The target is bacterial MutT, an 8-oxo-dGTP pyrophosphatase of the NUDIX family.

Target sequence: MDVIERNVVRAVVLDQHDCVLLFHTRDPHYPELGTWWELPGGGIEPGETYREAVVRELAEETGIRITAEQVGTPSWRRRATFRYRGHRRINNEVVVLVRLPTAGPEVVGDSRVEFEDEDYFDHRWYPVAEVLASTEQFYPRQLPGLLGPFLAGEEIDEPYEEWS

The starting design is a 77-residue minibinder: MKLTRKEIIEKLAKEFPEFFEEVMKRFGLKSPEEVFMFLSGKYIPNPDDVDFSGWSLKRIYYFLKFTARLIERELNQ

Backbone model:
């Protein structure tokens, strides 16, 4: 059995109105998981710092252009596992804060078109208070409980999550 | 060991006293109970239907804190 381990960045992109960017998504290979709201992010490429990966992933997924200096330190670390096309993936994830000085812009994710169109339904600039009160499914699953401490600057070592 | 809503409010006010005092002053509220009901009602129309004992105290605190910020921003528009 093959296990594929990846290093991944996730971004909490917070706008001037205390709204966080989330994507409504699914996995069509595992429909029993339903749908969920997910933080933007992706794999760190060889030779890339986590800051460079965040800059690249945001541009690709959202069209939002930031500099590496706008990327916060990775104060939230987590490990998650899930099945993917008959293999097991393990993500070593770091979560960083990106503060925008404006209202969240219209998201344009044209670089996501090829593979992720079947997975991606929509995006939302989600009020933080609403996330904390929500009964929706999120990735990270613990987002309603951990977003507040994260935004307050707490260091978070999240327990291992078995997503699927 | 389930905490009642009254017990949760008492624990929150003890652990985060400056927050509750600030909200009472800002919005003319007279008790931590009024703060809790005022803020939680923004997103939870009937707080009696929600079992807050399943939430950590920090989750409840941050929910109230960010709700207060949202309401304050709306009033300043």
């Amino acid at each position: 059995m093959d296990v594929i381990e990846r290093n991944v960045v996730r971004a909490v992109v917070l706008d001037q109105h205390d709204c966080v960017l989330l994507f409504h998504t699914r996995d069509p290979h595992y429909p029993e998981l339903g749908t969920w709201w997910e933080l933007p992010g992706g794999g760190i490429e060889p030779g890339e710092t986590y800051r460079e990966a965040v800059v690249r992933e945001l541009a690709e997924e959202t069209g939002i252009r930031i500099t590496a200096e706008q990327v916060g330190t990775p104060s939230w670390r987590r490990r998650a596992t899930f099945r993917y096309r008959g293999h097991r993936r393990i993500n070593n994830e770091v979560v960083v804060l990106v503060r925008l000085p404006t209202a969240g812009p219209e998201v344009v994710g044209d670089s996501r078109v090829e593979f992720e169109d079947e997975d991606y339904f929509d995006h939302r600039w989600y009020p933080v208070a609403e996330v904390l009160a929500s009964t929706e499914q999120f990735y990270p699953r613990q987002l309603p409980g951990l977003l507040g401490p994260f935004l307050a600057g707490e260091e978070i070592d999240e327990p291992y999550e078995e997503w699927s | 060991m389930k905490l009642t809503r009254k017990e949760i409010i008492e624990k929150l006010a003890k652990e985060f006293p400056e927050f509750f005092e600030e909200v009472m002053k800002r919005f003319g509220l007279k008790s931590p109970e009024e703060v809790f009901m005022f803020l939680s009602g923004k997103y939870i129309p009937n707080p009696d239907d929600v079992d807050f004992s399943g939430w950590s105290l920090k989750r409840i605190y941050y929910f109230l804190k960010f709700t207060a910020r949202l309401i304050e921003r709306e009033l300043n528009q």

The site is a largely nonpolar helical surface including target V128, A129, L132, A133, G148, P149, L151 and A152, bordered by acidic D18, E130 and E154. The binder meets it mainly through helix 4. Every structure and binding outcome here is computed rather than measured.

## Mutant 1

Q: Binder K11, in helix 1, has no stable target contact, while F66, in helix 4, rests against target D18, V128, A129 and L151. What do K11I and F66Y do together?

A: Predicted affinity increases, and this becomes the parent sequence. Y66 keeps the same partners, I11 stays off the target, and binder K58 gains contact with target P149. Tyrosine may suit a spot where nonpolar surface meets an aspartate, but neither edit can be credited separately.

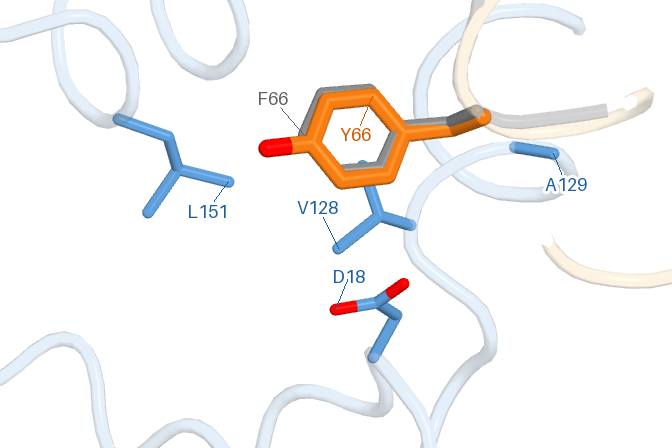
F66Y beside target D18, V128, A129 and L151, with the old side chain gray, the new one orange and target residues blue. The close-ups each come from a single predicted structure, whose polar contacts are dashed; the description keeps to bonds found in a majority of the models.

## Mutant 2

Q: Binder Y43, in helix 3, lies against target A129 and E130, and R69, in helix 4, forms a salt bridge with target D18. How do Y43R and R69Y fare?

A: The mutant comes out far behind in the prediction. R43 makes no lasting contact, and Y69 touches and hydrogen-bonds to D18. Binder Y66 loses target D18 and L151, though it gains L132. Losing the ring at 43, the salt bridge, or both could be responsible.

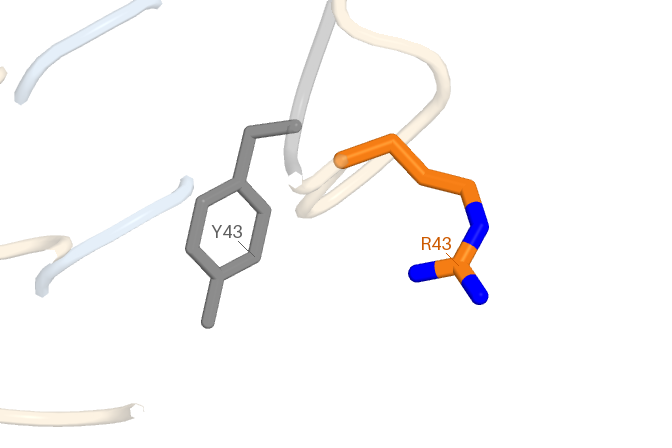
Y43R, with the old binder laid onto the new pose and no target residue close enough to draw.

## Mutant 3

Q: Binder R69 pairs with target D18. What happens with R69K alone?

A: Predicted affinity holds about steady, and the parent sequence stays. K69 forms the same salt bridge, so lysine's positive charge appears to substitute for arginine's.

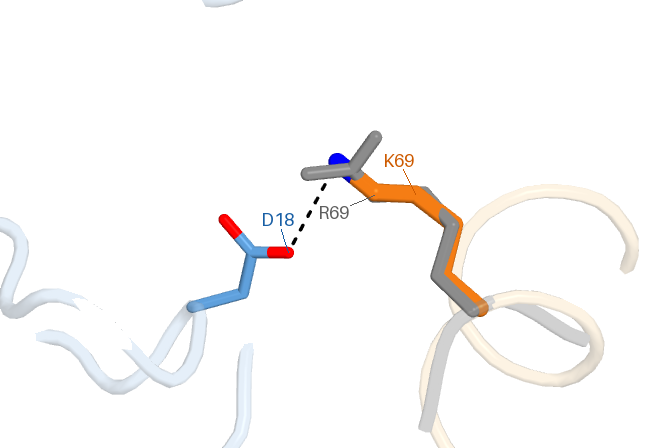
R69K beside target D18.

## Mutant 4

Q: In helix 4, binder Y62 covers target G148, P149 and A152, while Y66 covers D18, V128, A129 and L151. What follows from Y62R and Y66M?

A: The pair is predicted to destabilize the complex greatly. The binder cannot be placed reliably, so there are no new contacts to interpret. Flexible chains, one of them charged, may cover this surface less well than flat rings, but the two effects cannot be separated.

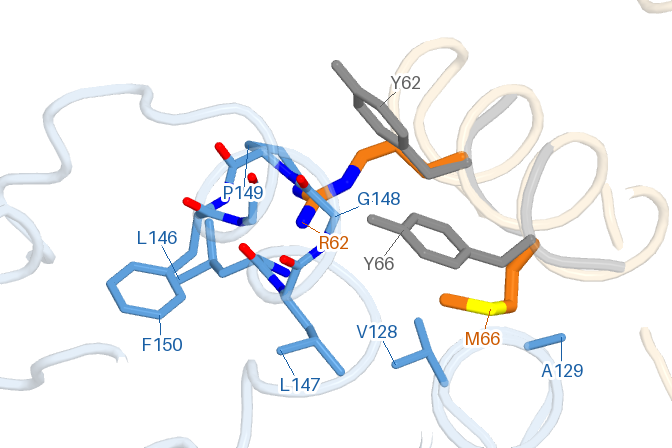
Y62R and Y66M laid onto the earlier design's pose, near target V128, A129, G148, P149 and L151.

## Mutant 5

Q: Binder G54 sits in a loop, without a persistent target contact. Does G54E matter?

A: This mutant is expected to be a stronger binder and becomes the parent sequence. E54 also stays off the target, and binder R59 loses a hydrogen bond to the backbone of target S134. The contacts do not explain the gain, though replacing glycine might stiffen the loop.

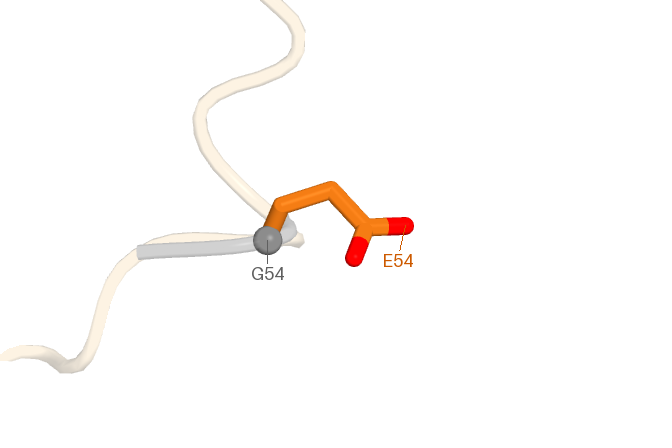
G54E, with no target residue close enough to draw.

## Mutant 6

Q: Binder V23, in helix 2, makes no regular contact with the target. What is the effect of V23A?

A: The prediction is essentially level, leaving the parent sequence in place. A23 is likewise away from the interface, and the binder seems to tolerate the smaller side chain.

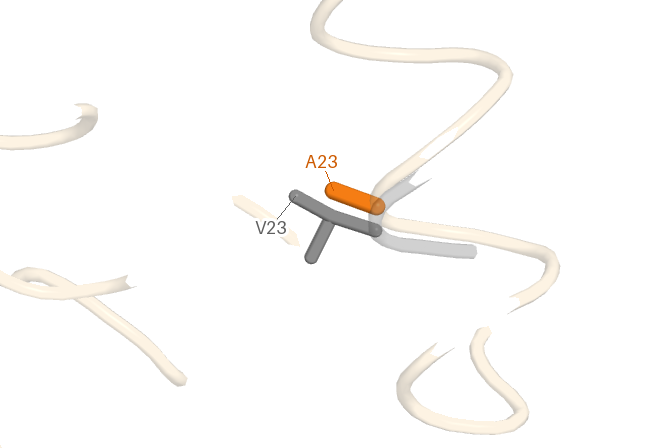
V23A, with no target residue near enough to show.

## Mutant 7

Q: Binder Y66 lies against target D18, V128, A129 and L151. How does Y66W compare?

A: Predicted affinity is about unchanged, so tyrosine stays. W66 touches the same residues, suggesting that the site has room for a larger ring but gains little from it.

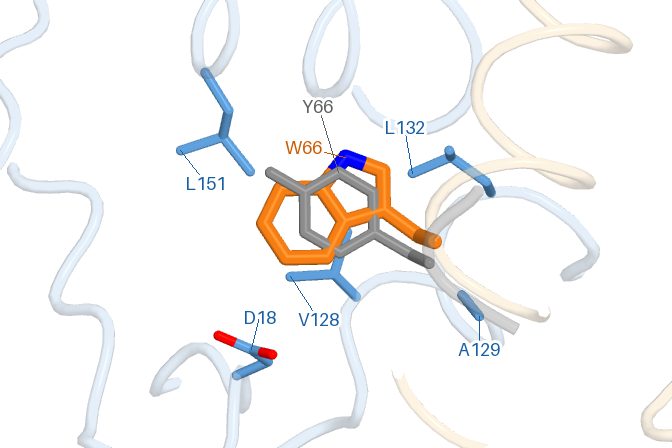
Y66W among target D18, V128, A129, L132 and L151.

## Mutant 8

Q: Binder Y43 contacts target A129 and E130, and R69 bridges to target D18. Where do Y43Q and R69M leave the design?

A: It is expected to be a much weaker binder. Q43 keeps only A129, and uncharged M69 just grazes D18. Reduced coverage at 43 is a plausible cause, although the salt bridge disappears at the same time.

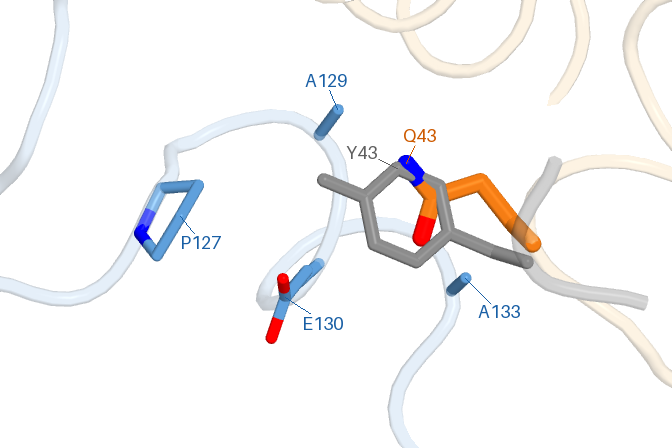
Y43Q near target P127, A129, E130 and A133.

## Mutant 9

Q: Binder Y66 rests on target D18, V128, A129 and L151, and R69 pairs with that same D18. What comes of Y66L and R69H?

A: Predicted affinity decreases sharply, and no dependable binding arrangement emerges. Leucine lacks the broad face shared by phenylalanine, tyrosine and tryptophan, while histidine is shorter than arginine and mostly neutral. Either difference could contribute.

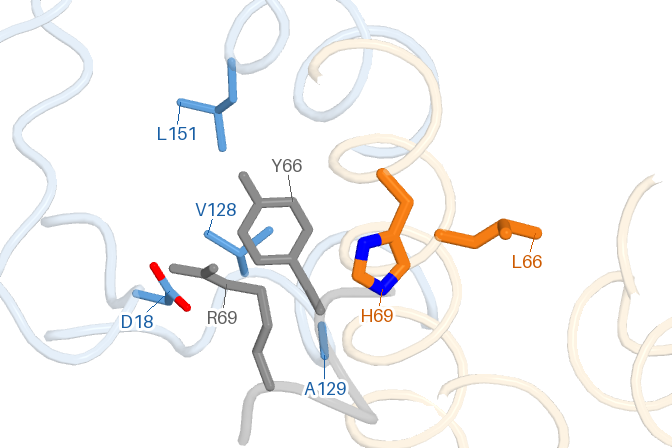
Y66L and R69H laid onto the earlier design's pose, near target D18, V128, A129 and L151.

## Mutant 10

Q: Binder K58, in helix 4, touches target P149 and forms a salt bridge with E154, while R69 forms one with target D18. What do K58Y and R69H bring?

A: Together they are predicted to destabilize the complex substantially. Y58 only brushes E154, while H69 touches and hydrogen-bonds to D18. Giving up both salt bridges may be the cost, though neither edit is isolated.

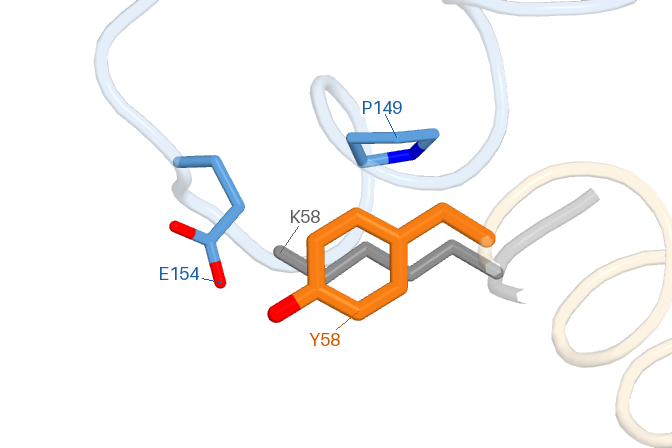
K58Y near target P149 and E154.

## Mutant 11

Q: Binder R69 still pairs with target D18. How does R69K behave now that the parent sequence carries G54E?

A: The two come out about even in the prediction, and arginine stays. K69 preserves the salt bridge, and binder R59 regains its hydrogen bond to the target S134 backbone, with no evident benefit.

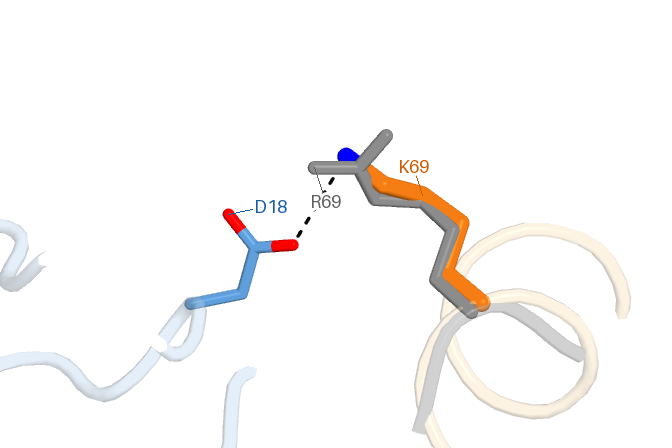
R69K next to target D18.

## Mutant 12

Q: In helix 4, binder T67 lightly touches target A129, and L70 has no consistent target contact. What results from T67S and L70A?

A: The mutant comes out ahead in the prediction and becomes the parent sequence. S67 still only skims A129, and A70 stays clear. Elsewhere, binder Y43 gains target P127, I44 gains A133 and F63 picks up A129, while K58 loses P149. Smaller side chains may let neighboring residues settle against the target, but each edit's share is unknown.

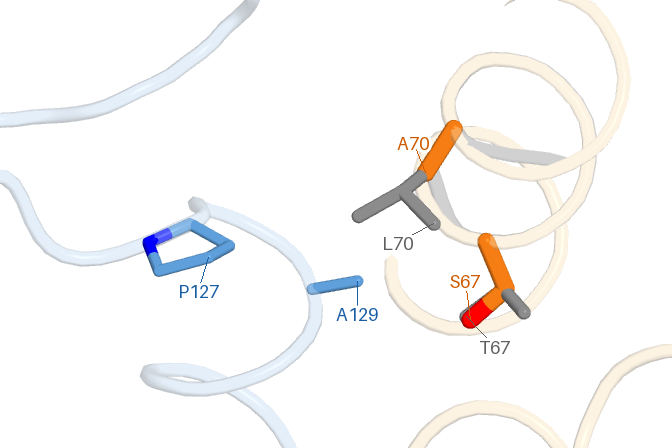
T67S and L70A, shown with target P127 and A129.

## Mutant 13

Q: With S67 and A70 now nearby, binder R69 keeps its salt bridge to target D18. What does R69K do in this setting?

A: Predicted affinity hardly moves, and the parent sequence is retained. K69 again pairs with D18, so the two basic residues look interchangeable here.

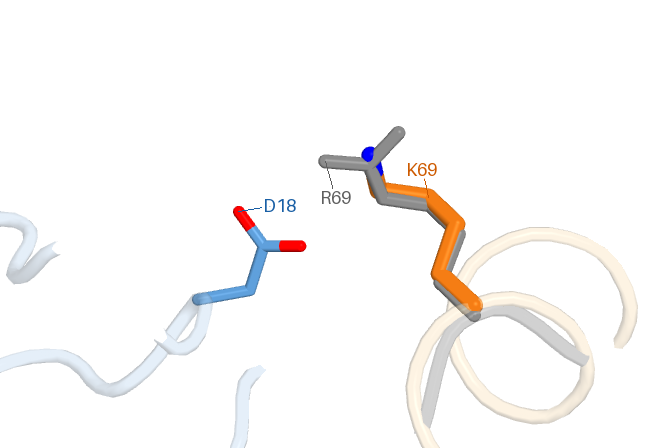
R69K with target D18.

## Mutant 14

Q: Binder Y62 covers target G148, P149 and A152. R73, in helix 4, touches target H17, hydrogen-bonds to its backbone and forms a salt bridge with D18. How do Y62F and R73T fare?

A: This is expected to be a comparable binder, and neither edit is kept. F62 covers the same residues, while T73 makes only glancing contact with H17. The hydroxyl at 62 and the polar contacts at 73 both seem dispensable, unless opposing effects cancel.

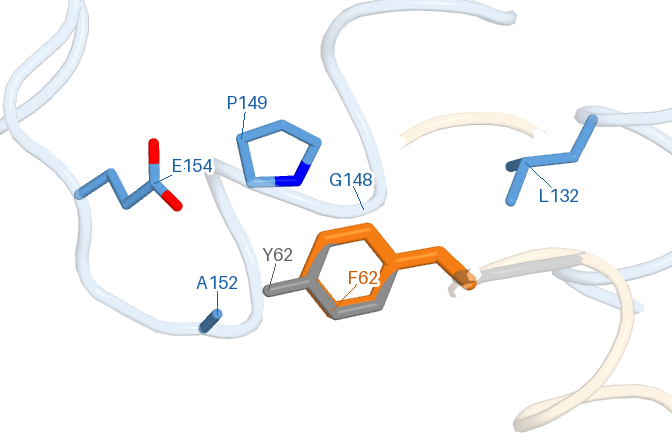
Y62F near target L132, G148, P149, A152 and E154.

## Mutant 15

Q: Binder R69 is salt-bridged to target D18. What happens with R69Y alone?

A: Predicted affinity stays about the same, as does the parent sequence. Y69 scarcely reaches D18, so this salt bridge appears optional here, perhaps because binder R73 also pairs with D18 in the parent sequence. That points toward Y43R as the problem in mutant 2, although the parent sequence has changed since then.

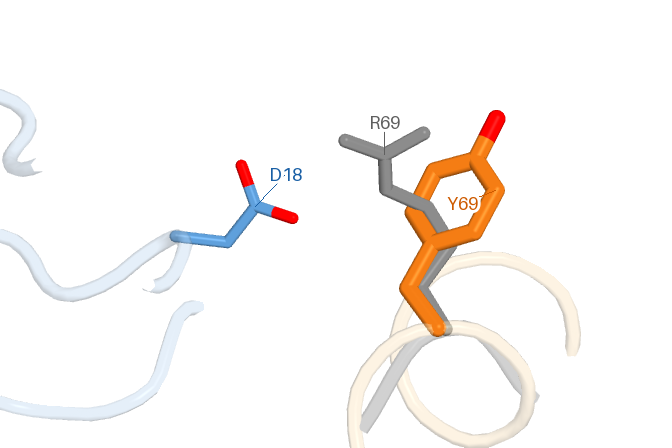
R69Y near target D18.

## What this target wants

The best design is mutant 12, which carries K11I, G54E, F66Y, T67S and L70A. It comes out far ahead of the starting design in the prediction, with a confidently modelled interface.

Final sequence: MKLTRKEIIEILAKEFPEFFEEVMKRFGLKSPEEVFMFLSGKYIPNPDDVDFSEWSLKRIYYFLKYSARAIERELNQ

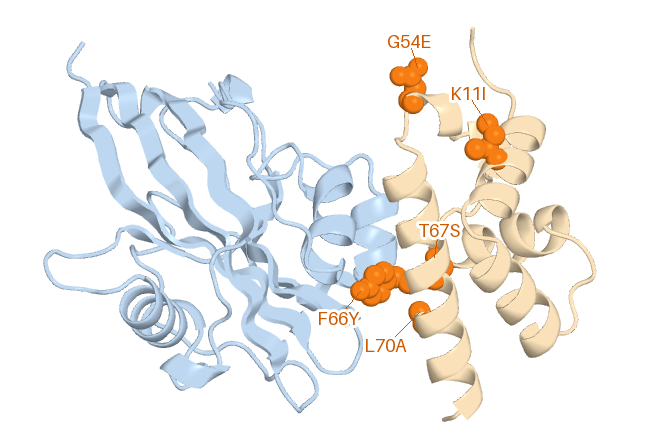
The final complex, with the target pale blue, the binder pale orange and side chains that differ from the start as orange spheres.

The predictions favor aromatic rings spread across the target's nonpolar helices. Binder position 62, over target G148, P149 and A152, accepts tyrosine or phenylalanine. Position 66, over V128, A129 and L151, does equally well with tyrosine or tryptophan. Binder Y43 covers P127, A129 and E130. Binder F63, I44 and W55 meet target A133, and R59 hydrogen-bonds to the L132 backbone, but these four are untested.

At the acidic edges, the predictions favor keeping binder K58 opposite target E154, although it is only replaced alongside another edit. Near target D18 there is more freedom: position 69 accepts arginine, lysine or tyrosine, and 73 tolerates threonine alongside Y62F. Small residues at 67 and 70 are favored as a pair, as is glutamate in the loop at 54.

The predictions argue against replacing the rings at 43, 62 or 66 with nonaromatic side chains, or giving up the charges at 58 and 69 together. Each of those losses comes from paired edits, so the evidence is firmer for the combinations than for any single position.